# A nanobody against a VapC toxin: greasy patch, acidic rim

The target is a VapC-family PIN domain ribonuclease from a Spirochaetota bacterium. The site poses a mixed chemical problem. Its helices offer a mostly nonpolar surface (I85, C88, L89, L112, V113), while E92, D115, D131 and E133 bring negative charge. A binder has to bury greasy side chains and answer the acids in the same small area.

Target sequence: MNLKYLLDTNILFEPLKATPSSSVMGQIRKKEGECGICSPVWHEILFGMQRLPSSNRKDIVRDYIERVIEPSMQILPYDNHTANIHACLRAESESIGRPLPFVGSQIAAIALVNDLILVTRNTKDFSIFKDLEVENWFLE

The binder is a nanobody, numbered here sequentially along the chain.

Starting binder sequence: EVQLVESGGGLVQAGGSLRLSCAASGSILFARAVGWYRQAPGKQRVVVASINIPGTTKYSNSVKGRFTISRDNAKNTVYLQMNSLKPEDTAVYYCWLRRTRSSYYWGQGTQVTVSS

Backbone model:
């Protein structure tokens, strides 16, 4: 499978919003089969679901994760190649006084190692890395 | 913003070896891929070899087993070791660097001539 896009949590959950962005929904549909997520994002969505109190909302989120996300998305690991690049990325960002949050830097490293475009609403935080391709699908 | 300078070309007899070098003016550490193209007189430029961030290499069928690409990220240099050279390997060899999925940089090339 030739992935092109690495989705962050906000993009991934847009379909569950009351009024989803037509731009995001259009891109998800258009790019079906070319999108993946990484294990740090997988951890985030599972934790977010597990911490919800018993409710209809929790059931909806669980069903979405189990029946939509997990079957349709390749989950890319944080492995030793990622760790090597991640260390360099963090050192560079710290040397210019703009350290990334740890999870965000894991996602960036996975995108670089796998030659993927990071899809996020928070493009400002990643702008310091000119080699990292970032798109914001909320913009039309 | 990245300049690439090739060296190591020249004239060599068939069966001989050459090692090409490509010095980059900036860091190649995060370059998604680096590689080599070649262009023979009157022909289209064709891919020879590439290497990505994890170190995965790709070769054209015509050079597989004879050529070896490597990258030295600390020296910002890409190498192409060319063994068992044939007259059909005669071409200008160009180093390239792909910074993103759509952003490429090219050197000016180095001539390789293989005589029979």
């Amino acid at each position: 499978m030739n992935l092109k896009y690495l989705l962050d949590t906000n993009i991934l959950f847009e379909p569950l919003k009351a009024t989803p962005s037509s731009s995001v929904m259009g891109q998800i549909r258009k790019k079906e089969g070319e999108c993946g997520i990484c294990s740090p994002v997988w951890h985030e969505i599972l934790f977010g679901m597990q911490r919800l109190p018993s409710s209809n909302r929790k059931d909806i989120v669980r069903d979405y994760i189990e029946r939509v996300i997990e079957p349709s998305m390749q989950i890319l690991p944080y492995d030793n190649h990622t760790a090597n690049i991640h260390a360099c990325l963090r050192a560079e960002s710290e040397s210019i006084g703009r350290p990334l949050p740890f999870v965000g830097s894991q996602i960036a490293a996975i995108a670089l190692v796998n030659d993927l475009i990071l899809v996020t609403r928070n493009t400002k935080d990643f702008s310091i890395f000119k080699d990292l391709e970032v798109e914001n699908w909320f913009l039309e | 913003e990245v300049q690439l300078v090739e060296s190591g070309g020249g004239l060599v007899q068939a069966g001989g070896s050459l090692r090409l070098s490509c010095a980059a003016s900036g860091s190649i550490l995060f370059a998604r891929a680096v590689g080599w193209y070649r262009q023979a007189p009157g022909k289209q430029r064709v891919v020879v070899a590439s290497i990505n961030i994890p170190g995965t290499t790709k070769y054209s069928n015509s050079v597989k087993g004879r050529f070896t690409i490597s990258r030295d990220n600390a020296k910002n240099t890409v190498y192409l070791q060319m063994n068992s050279l044939k007259p059909e390997d005669t071409a200008v060899y160009y180093c390239w660097l792909r910074r993103t999925r759509s952003s490429y940089y090219w050197g000016q090339g180095t001539q390789v001539t293989v005589s029979s």

In the starting model, binder L29, F30 and I53 cover the nonpolar surface, P54 sits on target H81 and V113, and four arginines (R32, R98, R99, R101) face the acids. All of this is computed, not measured: the structures are models, and each effect comes from comparing a model's interface scores for two designs.

## R101->A

The effect of R101->A on binding is predicted to be strongly detrimental, so R101 stays. In the starting design, this CDR3 arginine forms a salt bridge with target D115, hydrogen-bonds to that residue's backbone, and packs against K4, I117 and E133. Its own backbone also bonds to E133. The mutant has no reliable predicted placement. Alanine has neither the charge nor the reach to replace those side-chain contacts, which probably outweigh the nearby like charge of K4.

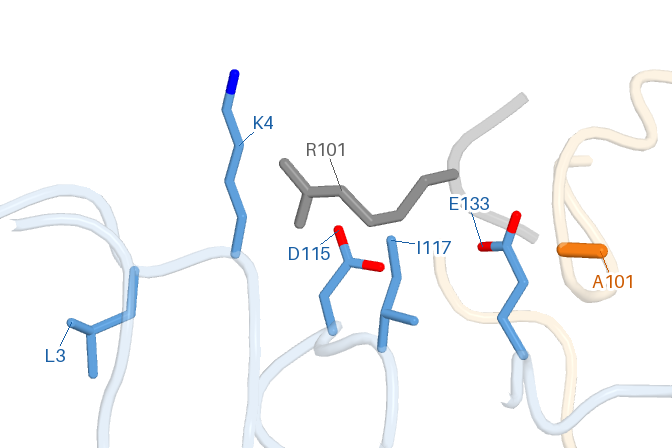
Binder R101->A, with the old side chain in gray, the new one in orange and target residues including K4, D115 and E133 in blue, laid onto the earlier pose. In every panel, a dashed line is a polar contact in that particular model; some don't hold up in repeat predictions, and the text doesn't count them.

## I53->L + R99->H

The predicted binding outcome for I53->L + R99->H, with the best design so far as the point of comparison, is a large loss; neither replacement is kept. I53, in CDR2, packs on target I85 and V113, and R99, in CDR3, pairs with D131. Leucine is still greasy, so the weaker charge of histidine may matter more, but the two changes were made together and cannot be separated here.

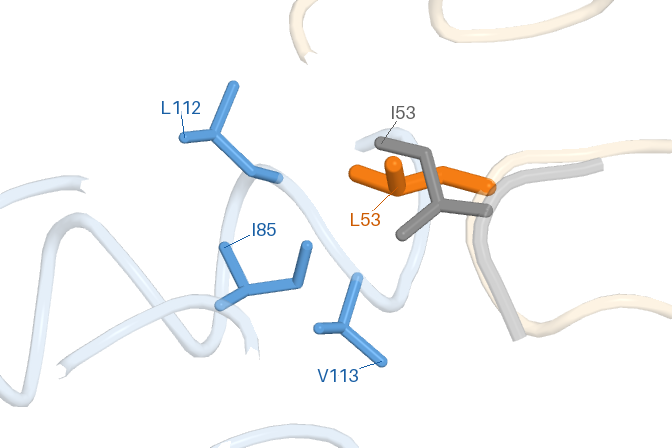
Binder I53->L near target I85, L112 and V113, laid onto the earlier pose.

## A31->N + R99->T + R101->S + S102->D

Honestly, the A31->N + R99->T + R101->S + S102->D mutant looks like a big step backward in the predictions, and the best design so far is unchanged. A31 has no steady target contact and S102 only grazes E133. R99 and R101, however, hold salt bridges to target D131 and D115. Threonine and serine are uncharged, and the new aspartate adds negative charge close to an acid, so a poorer charge match is the likely reason, with no single replacement to blame.

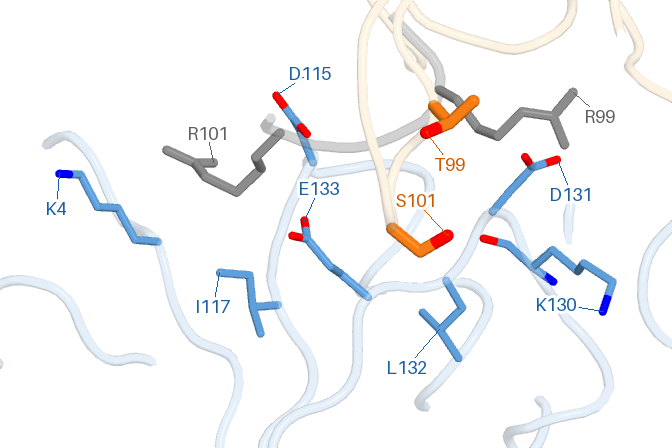
Binder R99->T and R101->S near target D115, D131 and E133, laid onto the earlier pose.

## P54->F + T100->I

The P54->F + T100->I substitution is predicted to reduce affinity for the target sharply, and it is dropped. P54 packs on target H81 and V113 from CDR2, while T100 lies against E133 from CDR3. The mutant loses its dependable placement. Phenylalanine may be too bulky for the proline's position, and isoleucine puts a nonpolar chain beside an acid; the pair doesn't show which matters.

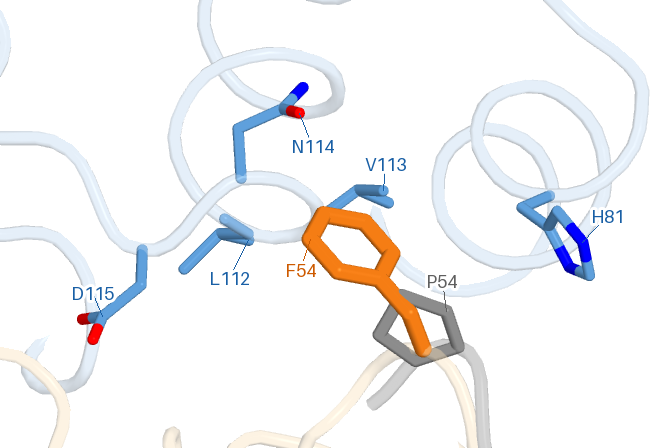
Binder P54->F near target H81, V113 and N114, laid onto the earlier pose.

## P54->R

For the P54->R variant, predicted affinity for the target relative to the best design so far rises, and R54 is carried forward. The arginine keeps the packing on target H81 and V113, and adds a salt bridge with D79 and a hydrogen bond to N114. A long, charged chain plausibly suits this edge because it can cover the nonpolar surface and still reach polar partners.

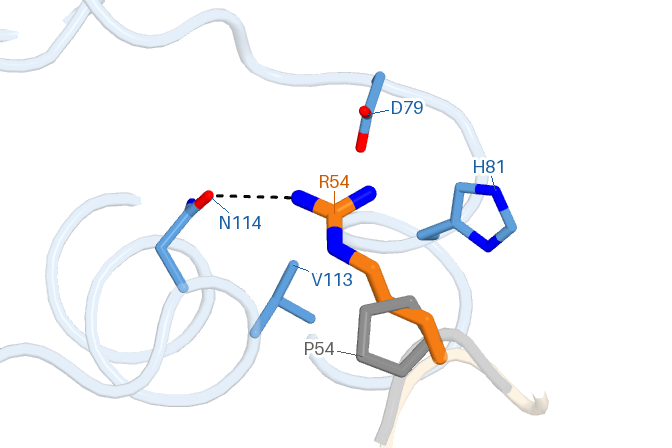
Binder P54->R near target D79, H81, V113 and N114.

## F30->N

The effect of F30->N on binding is predicted to be severely detrimental, and F30 remains. This CDR1 phenylalanine packs on target I85, C88, L89 and D131, at the heart of the greasy patch. Asparagine is smaller and polar, so it probably cannot fill that space, and the model finds no trustworthy pose.

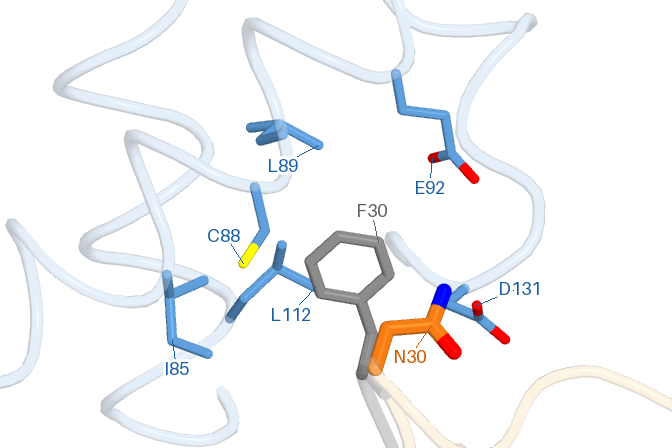
Binder F30->N near target I85, C88, L89 and D131, laid onto the earlier pose.

## R32->G

The predicted binding outcome for R32->G, with the best design so far as the point of comparison, is a large loss, so R32 stays. This CDR1 arginine packs on target L112 and D115, forms a salt bridge with D115, and hydrogen-bonds to the backbone of D131. Glycine has no side chain with which to do any of this, which likely accounts for the collapse of the predicted interface.

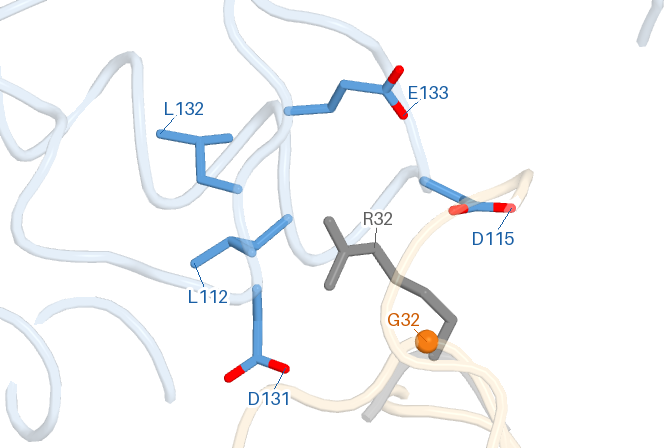
Binder R32->G near target L112, D115 and D131.

## R98->L + S102->T

Honestly, the R98->L + S102->T mutant looks like a serious step backward in the model, and it is set aside. R98 forms a salt bridge with target D115, and S102 now hydrogen-bonds to E133. Threonine keeps serine's hydroxyl, whereas leucine discards arginine's charge. That makes R98->L the likelier culprit, though the pair leaves this unproven.

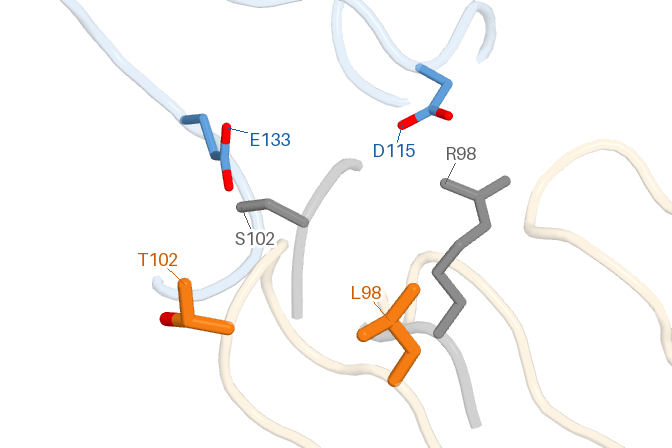
Binder R98->L and S102->T near target D115 and E133.

## I53->W + R54->S + R99->F + T100->N

The I53->W + R54->S + R99->F + T100->N substitution is predicted to reduce affinity for the target drastically; none of it is kept. I53 packs on target I85, L112 and V113, R54 pairs with D79, R99 pairs with D131, and T100 packs on E133. The mutant gives up two positive charges that face acids and puts a much larger ring system at position 53. Either could be enough, and the result cannot divide the blame.

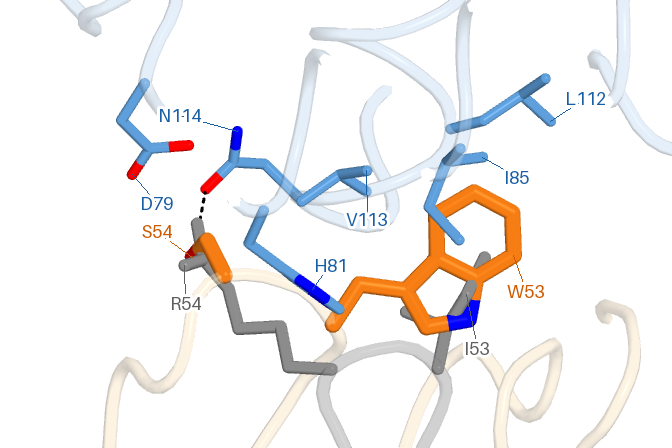
Binder I53->W and R54->S near target D79, I85, L112 and V113.

## R98->G + T100->Y

For the R98->G + T100->Y variant, predicted affinity for the target relative to the best design so far falls steeply, and both original residues stay. Glycine removes the salt bridge between R98 and target D115, while tyrosine puts a far larger side chain where T100 packed on E133. Lost charge is a reasonable suspect, but the added bulk could contribute too.

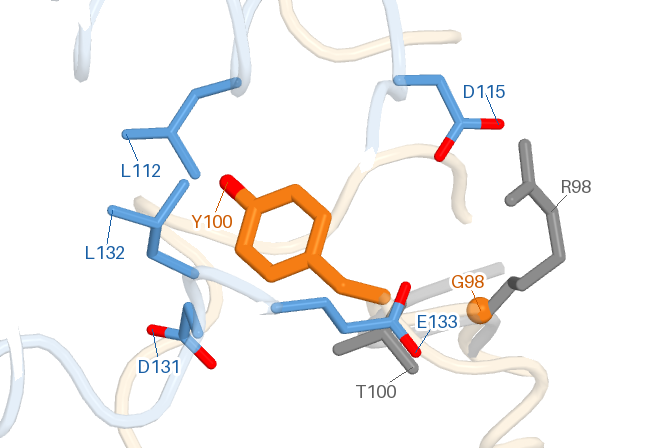
Binder R98->G and T100->Y near target D115, D131 and E133, laid onto the earlier pose.

## F30->P + R32->L

The effect of F30->P + R32->L on binding is predicted to be highly detrimental, and the best design so far stands. The first replacement takes the aromatic ring away from target I85, C88, L89 and D131. The second removes the charge that R32 offers D115. Leucine could still be greasy next to L112, but it cannot form a salt bridge. Both losses plausibly hurt.

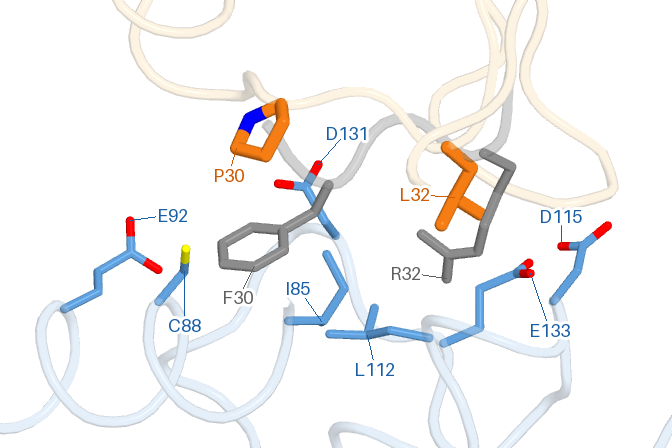
Binder F30->P and R32->L near target I85, C88, D115 and D131, laid onto the earlier pose.

## L29->M + F30->H + R99->S + S102->Y

The predicted binding outcome for L29->M + F30->H + R99->S + S102->Y, with the best design so far as the point of comparison, is a large loss, and nothing is carried forward. L29 packs on target C88, F30 fills the greasy patch, R99 pairs with D131, and S102 bonds to E133. Histidine is more polar than phenylalanine and serine has no charge, so those two are natural suspects, but four changes at once isolate nothing.

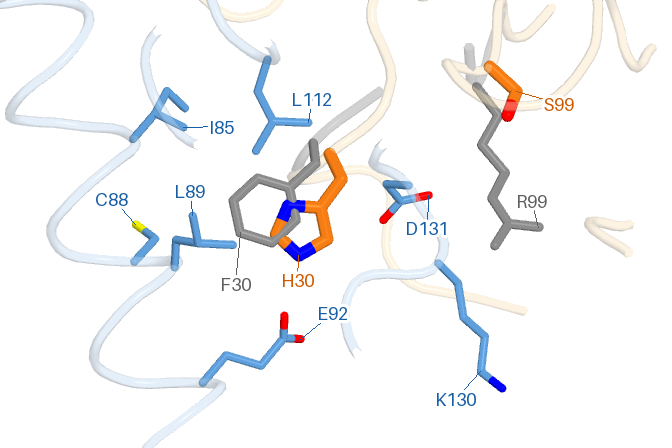
Binder F30->H and R99->S near target I85, C88, L89 and D131, laid onto the earlier pose.

## L29->R + A33->E

Honestly, the L29->R + A33->E mutant looks like an improvement by prediction, and both replacements are carried forward. The contacts don't explain why. R29 packs on target C88 just as L29 did, and position 33 has no steady target contact before or after. The credit belongs to the pair.

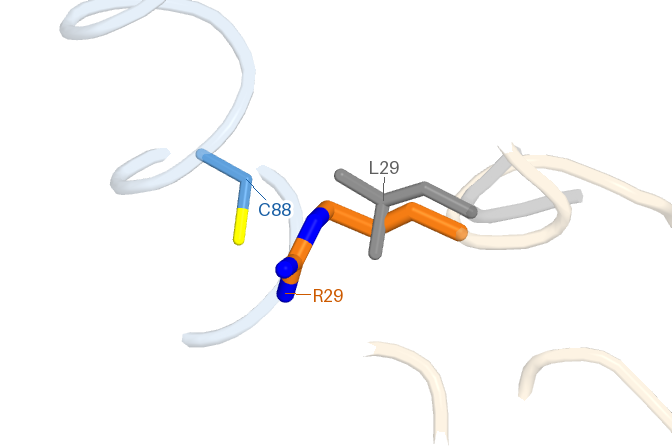
Binder L29->R near target C88.

## R54->V

The R54->V substitution is predicted to reduce affinity for the target greatly, so R54 stays. Arginine packs on target H81 and V113, pairs with D79 and bonds to N114. Valine is short and nonpolar, so it can supply neither of the polar contacts, and the pose is no longer dependable.

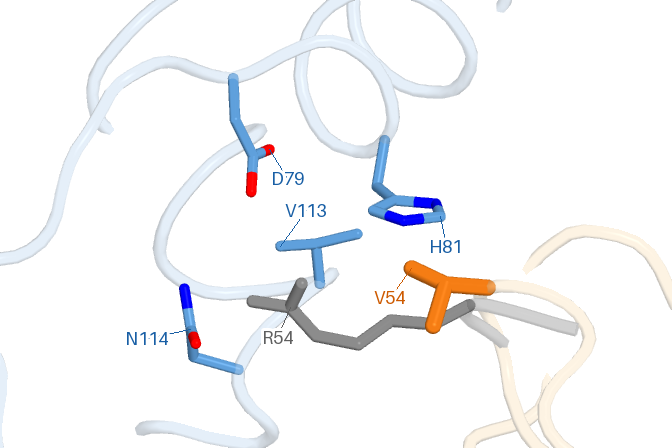
Binder R54->V near target D79, H81, V113 and N114, laid onto the earlier pose.

## R54->K

For the R54->K variant, predicted affinity for the target relative to the best design so far stays about level, and R54 is retained. Lysine still packs on target H81 and V113 but loses the salt bridge with D79 and the bond to N114. Those polar contacts therefore seem dispensable, provided a long, positively charged chain remains.

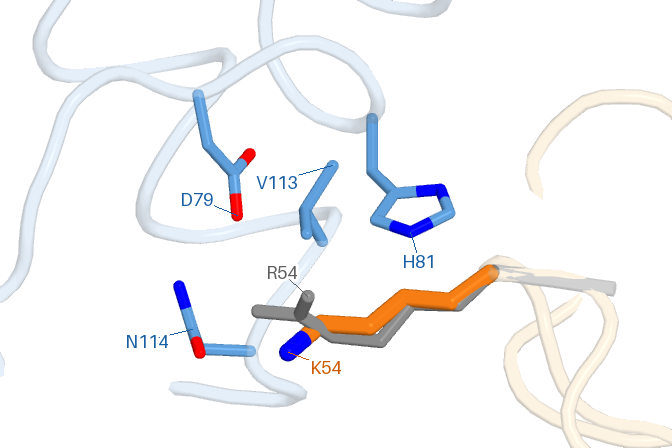
Binder R54->K near target D79, H81, V113 and N114.

## I53->L + T100->G

The effect of I53->L + T100->G on binding is predicted to be detrimental, though the pose survives; the pair is dropped. L53 keeps every contact I53 had with target I85, L112 and V113. G100, by contrast, nearly loses touch with E133, even as R101 gains packing there. The missing threonine side chain is the likelier cause, though the two changes were not tested apart.

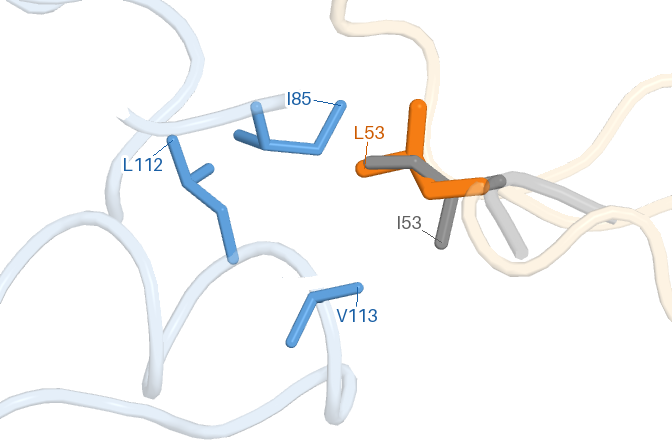
Binder I53->L near target I85, L112 and V113.

## F30->Y + R54->K + G55->E + T56->I

The predicted binding outcome for F30->Y + R54->K + G55->E + T56->I, with the best design so far as the point of comparison, is a gain, and all four replacements are carried forward. Y30 keeps the packing of F30 and adds hydrogen bonds to target E92 and the backbone of L89. K54 still covers H81 and V113, while positions 55 and 56 have no steady target contact. Tyrosine's added hydroxyl is an attractive explanation, but the gain belongs to the group.

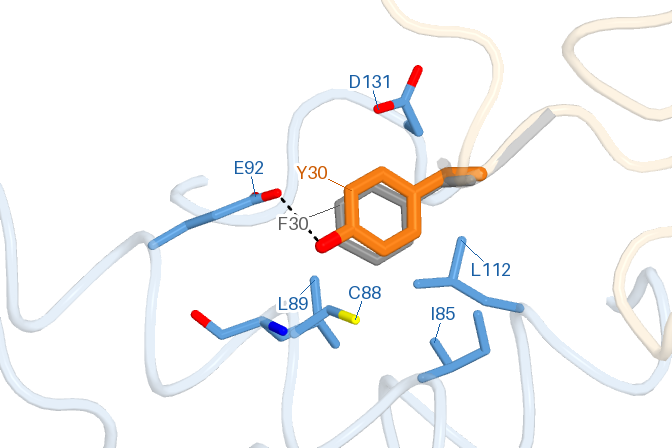
Binder F30->Y near target I85, C88, L89 and E92.

## Y30->F + V34->A + K54->P + S103->E

Honestly, the Y30->F + V34->A + K54->P + S103->E mutant looks like a major step backward in the predictions, and it is rejected. F30 gives up the hydrogen bonds to target E92 and L89, and P54 gives up a long charged chain. Yet the starting design carried both residues and still had a defined interface, so they don't readily explain the collapse. V34 and S103 make no steady target contact, which leaves the cause open.

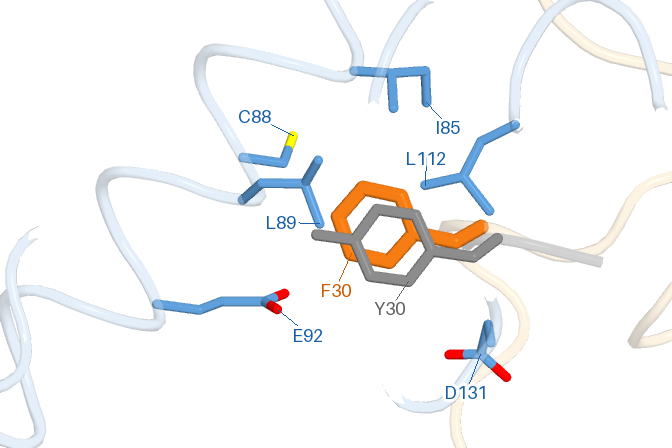
Binder Y30->F near target I85, C88, L89 and E92, laid onto the earlier pose.

## The overall best design

The overall best is the design carrying L29->R, F30->Y, A33->E, P54->K, G55->E and T56->I relative to the start. It is predicted to be far better than the starting design, with a confidently modelled interface.

Final binder sequence: EVQLVESGGGLVQAGGSLRLSCAASGSIRYAREVGWYRQAPGKQRVVVASINIKEITKYSNSVKGRFTISRDNAKNTVYLQMNSLKPEDTAVYYCWLRRTRSSYYWGQGTQVTVSS

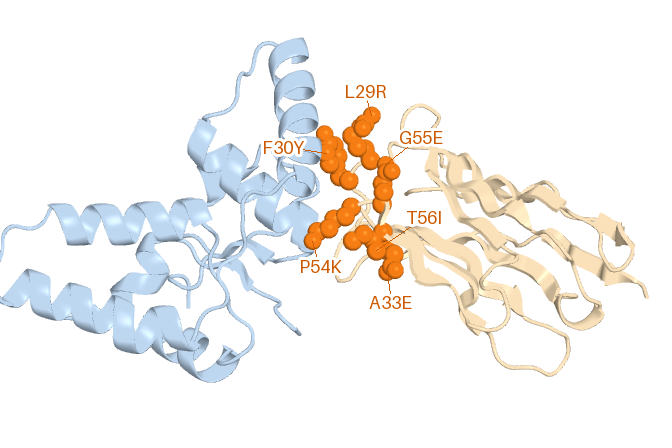
The whole final complex, with the target in pale blue, the binder in pale orange and the side chains that differ from the start as orange spheres.

## What this target wants from a binder

The predictions favor a binder that puts an aromatic ring on the greasy patch and arginines around it. Position 30 should be aromatic: phenylalanine serves, tyrosine appears in the best design, and asparagine fails on its own. Position 53 suits a medium-sized nonpolar residue; leucine can keep the contacts, but neither it nor tryptophan was tested alone.

Arginine is favored at 32 and 101, where single replacements by glycine and alanine are each predicted to be very costly. Keeping it at 98 and 99 is also prudent, since every mutant that lost either one fared far worse, though always alongside other changes. These arginines answer target D115 and D131.

Position 54 favors a long, basic side chain, arginine or lysine, over valine. Threonine at 100 is best left alone, with the caveat that it was only ever changed in company. The gains that included positions 29, 33, 55 and 56 remain unexplained by contacts. Above all, avoid trading the arginines for uncharged residues or the aromatic at 30 for a small polar one.